Side-chain swaps in a minibinder against a bacterial anti-sigma factor antagonist

The target is a bacterial anti-sigma factor antagonist: MGAILNTTAFVSDKVQTNGDISVIKVKGYLDATTSEELDSKIDEMLKAKHFNIIVDLHEVEYVSSMGWGVFLSKIRDVRMNDGDLKLARMQPDVYEVYRVLEFELFLKSYDTLAEAIAGFSRNGHAIS

The starting minibinder is: PSFEEIVAGMTPEEVVRYVLGEIKRRRRAAARRGQKRPRREEIEEDLRLLRNANRVLVEAERAQ

Folding the sequences together gives this model.
Amino acid sequence: MGAILNTTAFVSDKVQTNGDISVIKVKGYLDATTSEELDSKIDEMLKAKHFNIIVDLHEVEYVSSMGWGVFLSKIRDVRMNDGDLKLARMQPDVYEVYRVLEFELFLKSYDTLAEAIAGFSRNGHAIS
Amino acid sequence: PSFEEIVAGMTPEEVVRYVLGEIKRRRRAAARRGQKRPRREEIEEDLRLLRNANRVLVEAERAQ
């Protein structure tokens, strides 16, 4: 079981942001191995100066402890570059763990990609 | 020792790194014992560690 990653860059047309918005689409299971792949992908994007990141979880059925750890670790790295990392389209079971972790206090999640993109409009970062 | 005692004096980044390292260490040790999948208790322990790390991050952001 593994995750399939796709990257799409967007330019916000509503409000100035700190660069293009990038979407990482994940599919399947974020287990220990595929979580390391996601971790490396985010590092690549930071090196490429893409600091506004949405992880689209619409096709993700399960997130392991390591997967949640990647989100927790990388949002700090992203925000140190004046960016933000947002989640979108979590399935109900994944969302329940997100709530148990109390991640909504720090790592924002949205029901749609459009809402996540709009979340960057007003200096779009939850914390600076 | 309690979580708070263990992480006393750490920066938020150090706390996150510690928690992720501990989860990795636990999964490696279990694999060496032949365990293929985490037990329910182990999953619950991992989630508590992650929630504790998240709370440290939230507190750090509120203090700024």

All structures and all gains or losses in binding are computed predictions, and none has been checked by experiment.

1. N54D is predicted to bind far more weakly than the starting design, our first reference. On binder helix 3, N54 lies against target L72 and F103 and hydrogen-bonds to the backbone of E102. The candidate has no reliable pose, but a plausible cause is that aspartate cannot donate that bond and brings negative charge near an acidic residue.

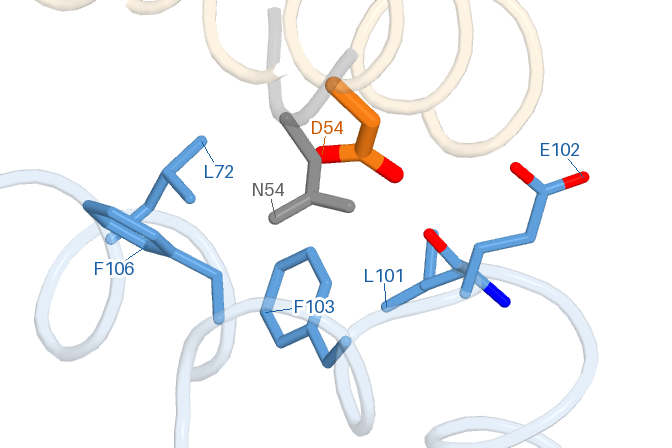
N54D is overlaid on the reference pose, with the old side chain gray, the new one orange, and target L72, L101, E102, F103 and F106 blue. Each close-up shows one of several predicted models, with close polar atoms joined by dashes; some don't hold up in repeat predictions, and the text doesn't count them.

2. P12Y+L47P is predicted to destabilize the complex greatly, so the reference stays. P12, on binder helix 2, only grazes target R76, while L47 rests on target V97 and L101. The new contacts are uncertain. Proline may disrupt helix 3, though the pair does not separate the two effects.

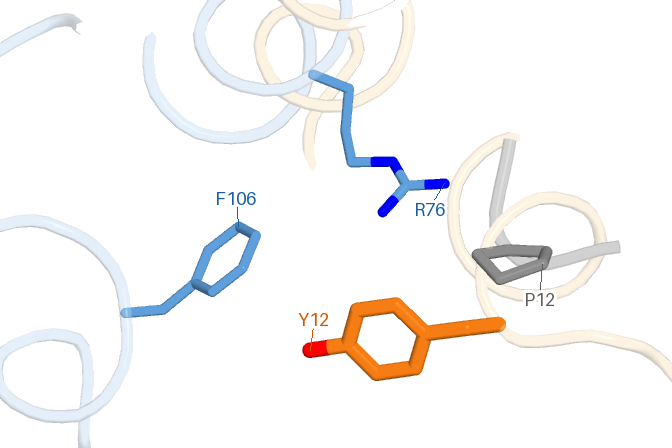
P12Y is overlaid on the reference pose near target R76 and F106.

3. L47H is predicted to bind far more tightly and becomes the reference. Histidine sits on target V97 and L101, just as leucine does. Elsewhere, binder K24 gains a salt bridge to target E36, and binder R51 a hydrogen bond to the backbone of target V100. The flat, more polar ring may let the helices settle better while preserving the packing.

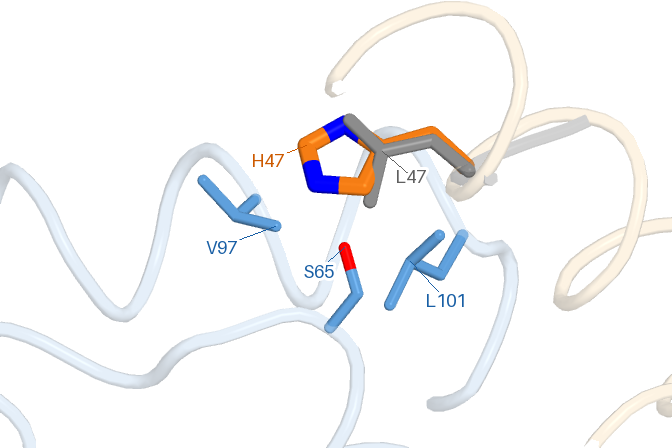
L47H is shown with target S65, V97 and L101.

4. I43L is a poorer predicted binder and is dropped. Isoleucine on helix 3 brushes target Y62 and S65, whereas leucine brushes only S65. Such marginal contacts do little to explain the loss.

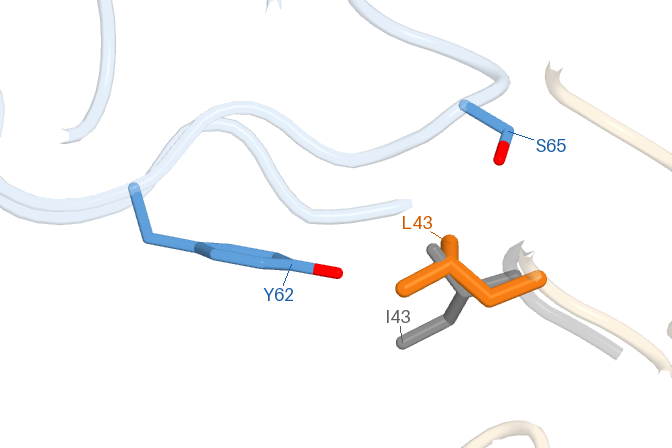
I43L is shown beside target Y62 and S65.

5. With L50P+R55T, predicted binding is weaker, and the reference holds. Binder L50 lies against target S65 and L101, and R55 forms a salt bridge with target E102. The candidate adopts a different pose, with P50 on target E96 and V100 and T55 just reaching target Y62. A distorted helix, the missing charge pair or both could drive the move.

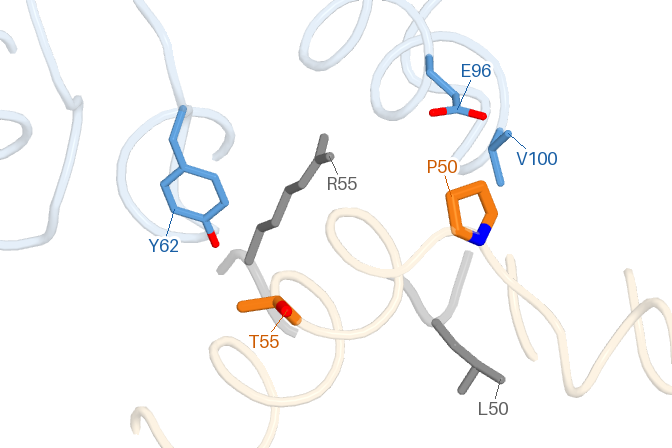
L50P+R55T is shown near target Y62, E96 and V100, with the old binder overlaid on the new pose.

6. E13R+E61R is a much poorer predicted binder and is set aside. In the reference, binder E13 and E61 form salt bridges with target R76 and R79, respectively. The candidate cannot be placed with confidence, but reversing both charges presumably turns attraction into repulsion.

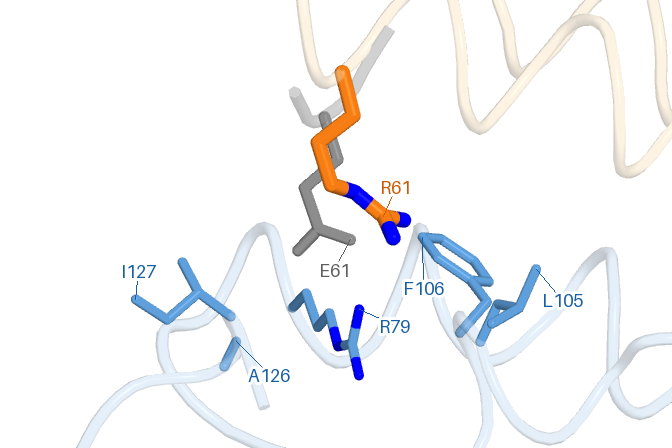
E61R is overlaid on the reference pose near target R79, L105 and F106.

7. R27H+D46Q is predicted to stabilize the complex, and both swaps join L47H in the reference. On helix 2, R27 has no lasting contact, whereas H27 rests on target A32. On helix 3, Q46 keeps the packing and hydrogen bond that aspartate makes with target S65. The salt bridges from binder E13 and K24 to target R76 and E36 disappear. Less charged side chains may suit this patch, but neither swap can take the credit alone.

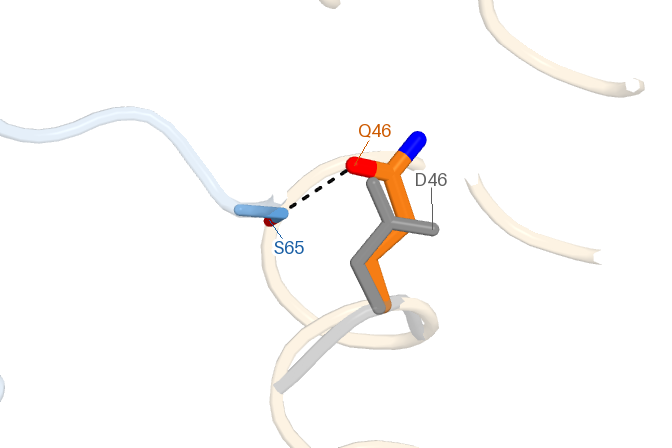
D46Q is shown beside target S65.

8. R55A is predicted to bind more weakly and is not kept. Arginine pairs with E102 in a target loop, while alanine makes no persistent contact. Because this swap comes alone, it suggests that the salt bridge contributes.

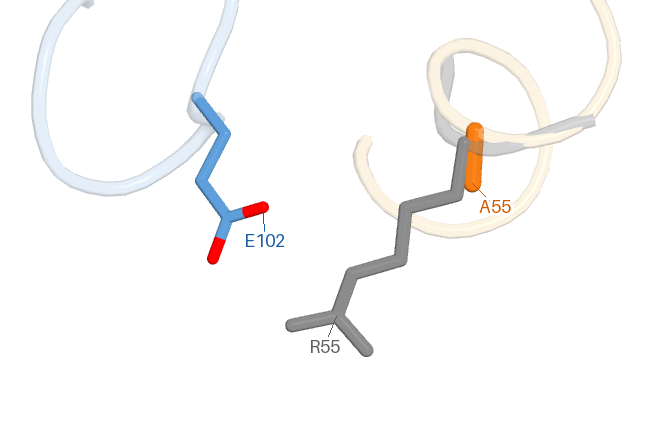
R55A is shown beside target E102.

9. R37H+I43L leaves predicted binding about unchanged, and the reference stands. Position 37, in a binder loop, has no steady partner with either side chain, and position 43 goes from no stable contact to grazing target S65. The earlier cost of I43L does not show here, perhaps because the accompanying sequence differs.

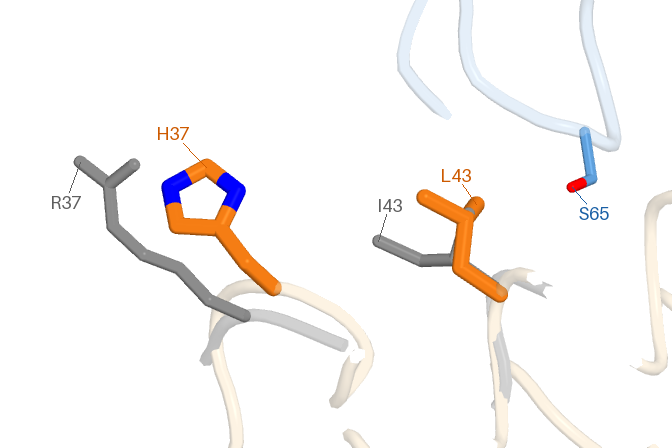
R37H+I43L is shown with target S65.

10. L50I is predicted to destabilize the complex strongly and is discarded. Isoleucine retains leucine's contacts with target S65, W68 and L101 and adds F103. Binder V16 also gains packing on target L72, and binder N54 a hydrogen bond to the backbone of target L101. These gains do not explain the result. Isoleucine branches close to the backbone, which may fit the helix or this site less well.

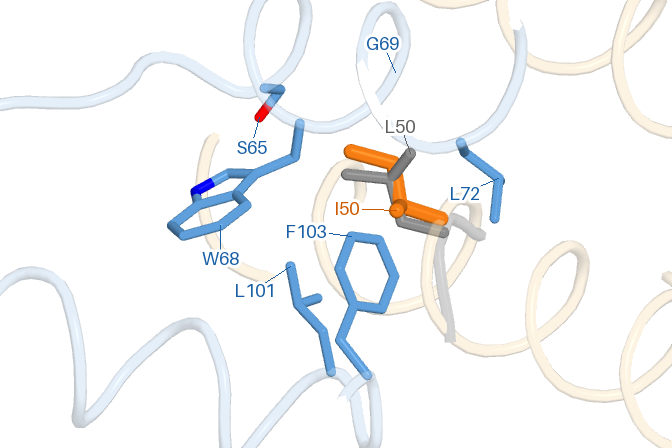
L50I is shown among target S65, W68, G69, L72, L101 and F103.

11. E13A makes a poorer predicted binder, so glutamate stays. Both side chains only skim target R76, leaving no clear explanation in the contacts. Glutamate may still attract that arginine at a distance, even without a salt bridge.

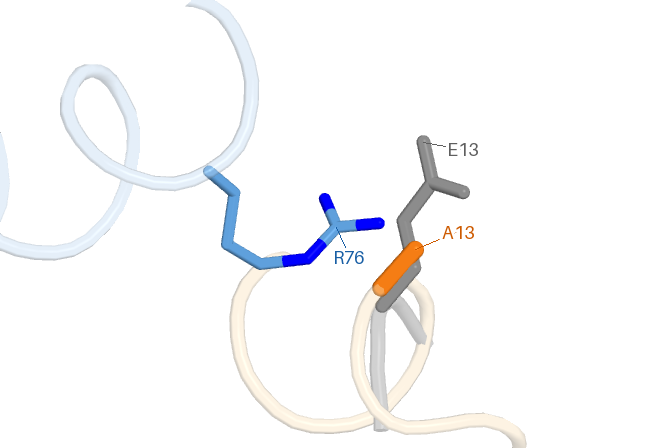
E13A is shown near target R76.

12. For I23H+H27W, the prediction is much weaker binding, and neither swap is kept. H23 preserves isoleucine's packing on target S65 and M66 and adds a hydrogen bond to S65, while W27 stays on target A32. Binder V16 gains target L72, but binder E61 loses its salt bridge to target R79. That loss, burial of a polar ring or crowding by tryptophan could each outweigh the gains.

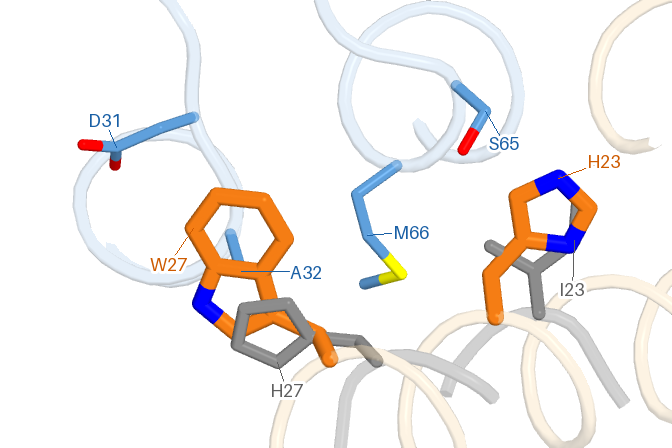
I23H+H27W is shown with target D31, A32, S65 and M66.

13. H27Q+L50Y is a far poorer predicted binder than the reference, which remains. Q27 still meets target A32. Y50 keeps leucine's partners, extends to target G69 and L72, and hydrogen-bonds to the backbones of S65 and G69. Binder V16 gains target L72, but binder L57 leaves L72 and R76, and the hydrogen bond from binder N54 moves from the backbone of target E102 to that of L101. The large ring may make its own contacts at the expense of the rest of helix 3, although its effect is not isolated.

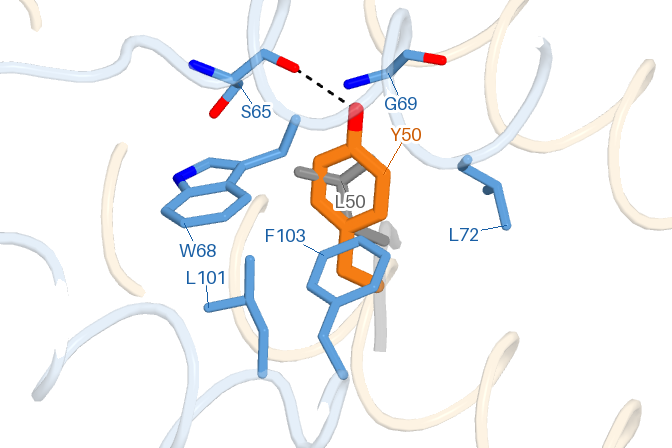
L50Y is shown among target S65, W68, G69, L72, L101 and F103.

14. R51V+V58L is predicted to destabilize the complex severely and is dropped. In the reference, R51 lies along target L101 and E102, and V58 meets target L105 and F106. No dependable pose emerges for the candidate. Valine may be too short to replace arginine, or leucine too bulky against the target loop.

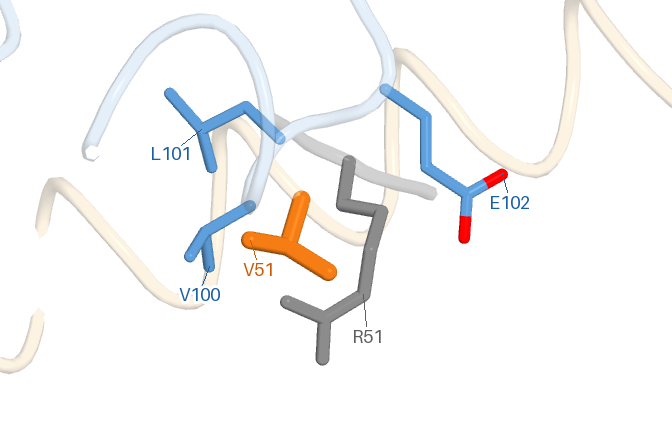
R51V is shown with target V100, L101 and E102.

15. E13L+I23R is predicted to bind much more weakly, leaving the reference in place. E13 is only lightly in touch with target R76, while I23 sits against target S65 and M66. The candidate's placement is uncertain, but a long, charged arginine seems ill suited to packing beside methionine, and removing the charge of E13 may add to the cost.

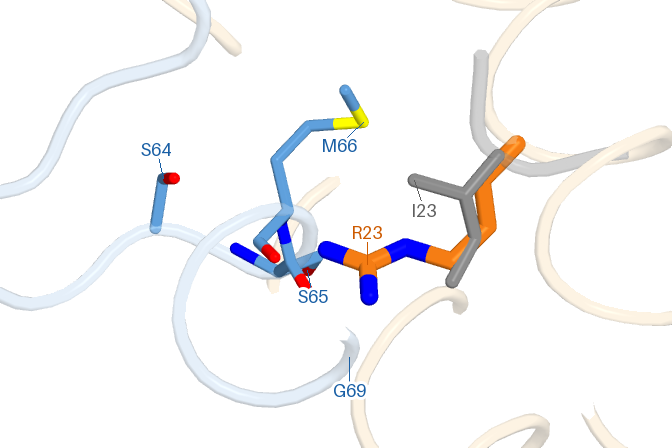
I23R is overlaid on the reference pose near target S64, S65, M66 and G69.

16. E13L+H27F gives a much poorer predicted binder and is set aside. L13 grazes target R76 as glutamate does, and F27 adds target M66 to the existing contact with A32. The contacts do not account for the loss. Both swaps replace polar groups with hydrophobic ones, which may be unfavorable at these positions.

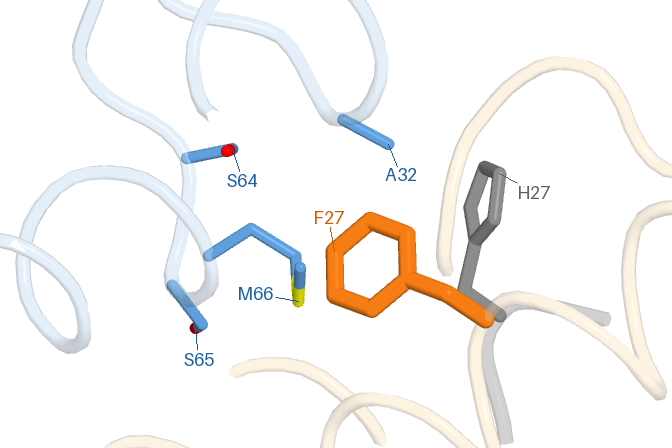
H27F is shown with target A32, S64, S65 and M66.

17. With K24I+R55N, the complex is predicted to be greatly destabilized, and the reference holds. K24 leans on target M66, and R55 pairs with target E102. The new contacts cannot be assigned reliably. Asparagine cannot form the salt bridge, consistent with the cost of R55A, but K24I may contribute too.

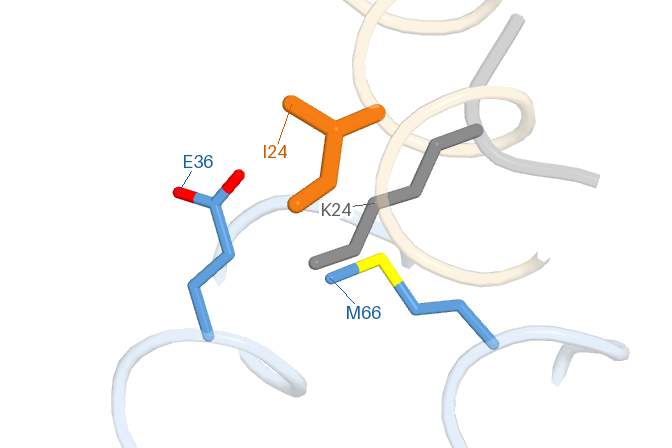
K24I is shown with target E36 and M66.

18. L20N+R37H is predicted to bind more tightly and becomes the reference. On helix 2, N20 keeps leucine's packing on target G69 and adds a hydrogen bond to its backbone, which glycine leaves accessible. H37, like arginine, has no steady contact. Binder V16 and H27 gain packing on target L72 and M66, respectively, while binder E61 loses its salt bridge to target R79. The new hydrogen bond is a plausible reason for the gain, though L20N is not tested alone.

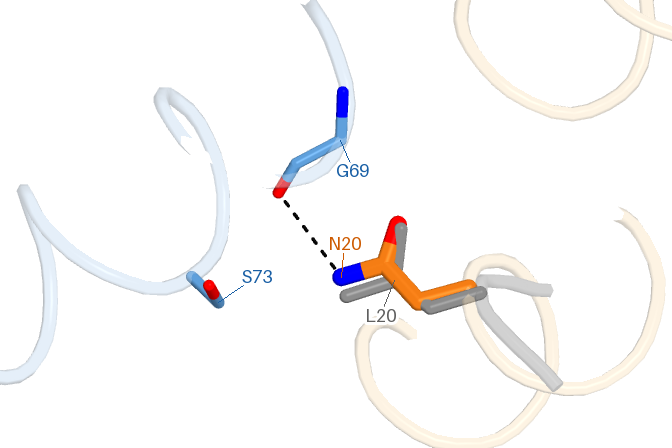
L20N is shown beside target G69 and S73.

19. N20Y is predicted to destabilize the complex, so asparagine stays. Tyrosine spreads over target M66, G69 and V70 and hydrogen-bonds to D39, giving up the bond to the G69 backbone. Binder E61 gains a salt bridge to target R76, and binder H27 loses target M66. A compact backbone partner may suit this spot better than a broad ring.

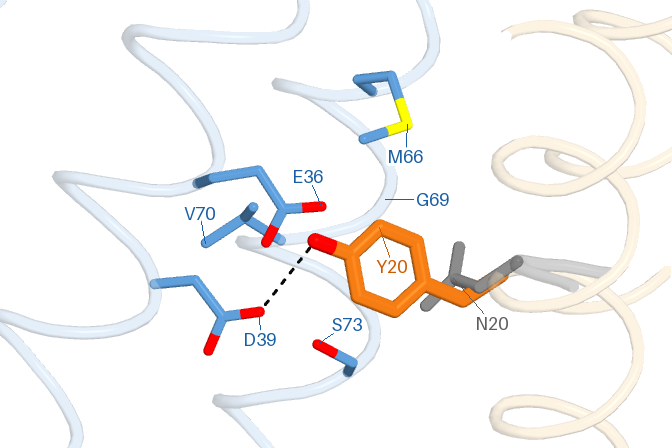
N20Y is shown with target D39, M66, G69 and V70.

The best design overall is candidate 18, which carries L20N+R27H+R37H+D46Q+L47H and is predicted to bind far more tightly than the start, with a confidently modelled interface: PSFEEIVAGMTPEEVVRYVNGEIKRRHRAAARRGQKHPRREEIEEQHRLLRNANRVLVEAERAQ

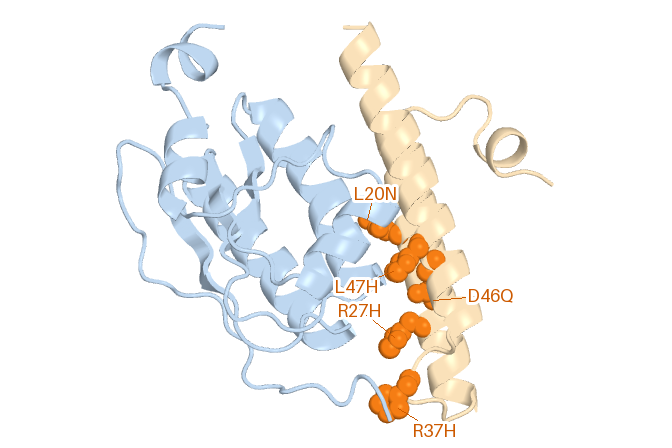
The whole final complex is shown with the target pale blue, the binder pale orange, and side chains that differ from the start as orange spheres.

Against this target, the predictions favor two binder helices that combine close packing with hydrogen bonds to the target backbone. On helix 2, they favor a compact amide at position 20 for target G69 and an aliphatic I23 against target S65 and M66. H27 covers target A32 and M66, with binder K24 also on M66 and binder V16 on target L72 and S73.

On helix 3, the clearest preferences are histidine at 47 against target V97 and L101, leucine at 50 against target S65, W68 and L101, asparagine at 54 for the backbone of target E102, and arginine at 55 for its charge. Binder Q46 hydrogen-bonds to target S65, and binder R51 to the backbone of target V100, while binder L57, V58 and E61 gather around target F106. Glutamates at 13 and 61 are favored near the target's R76 and R79.

The predictions argue against proline in helix 3, an acid at 54, isoleucine at 50 and tyrosine at 20. Large aromatics at 27 or 50 and polar replacements at 23 also fare poorly, though they, like the prolines, appear only in paired swaps. Extra contacts alone are a poor guide, since several candidates add them and are still predicted to bind more weakly.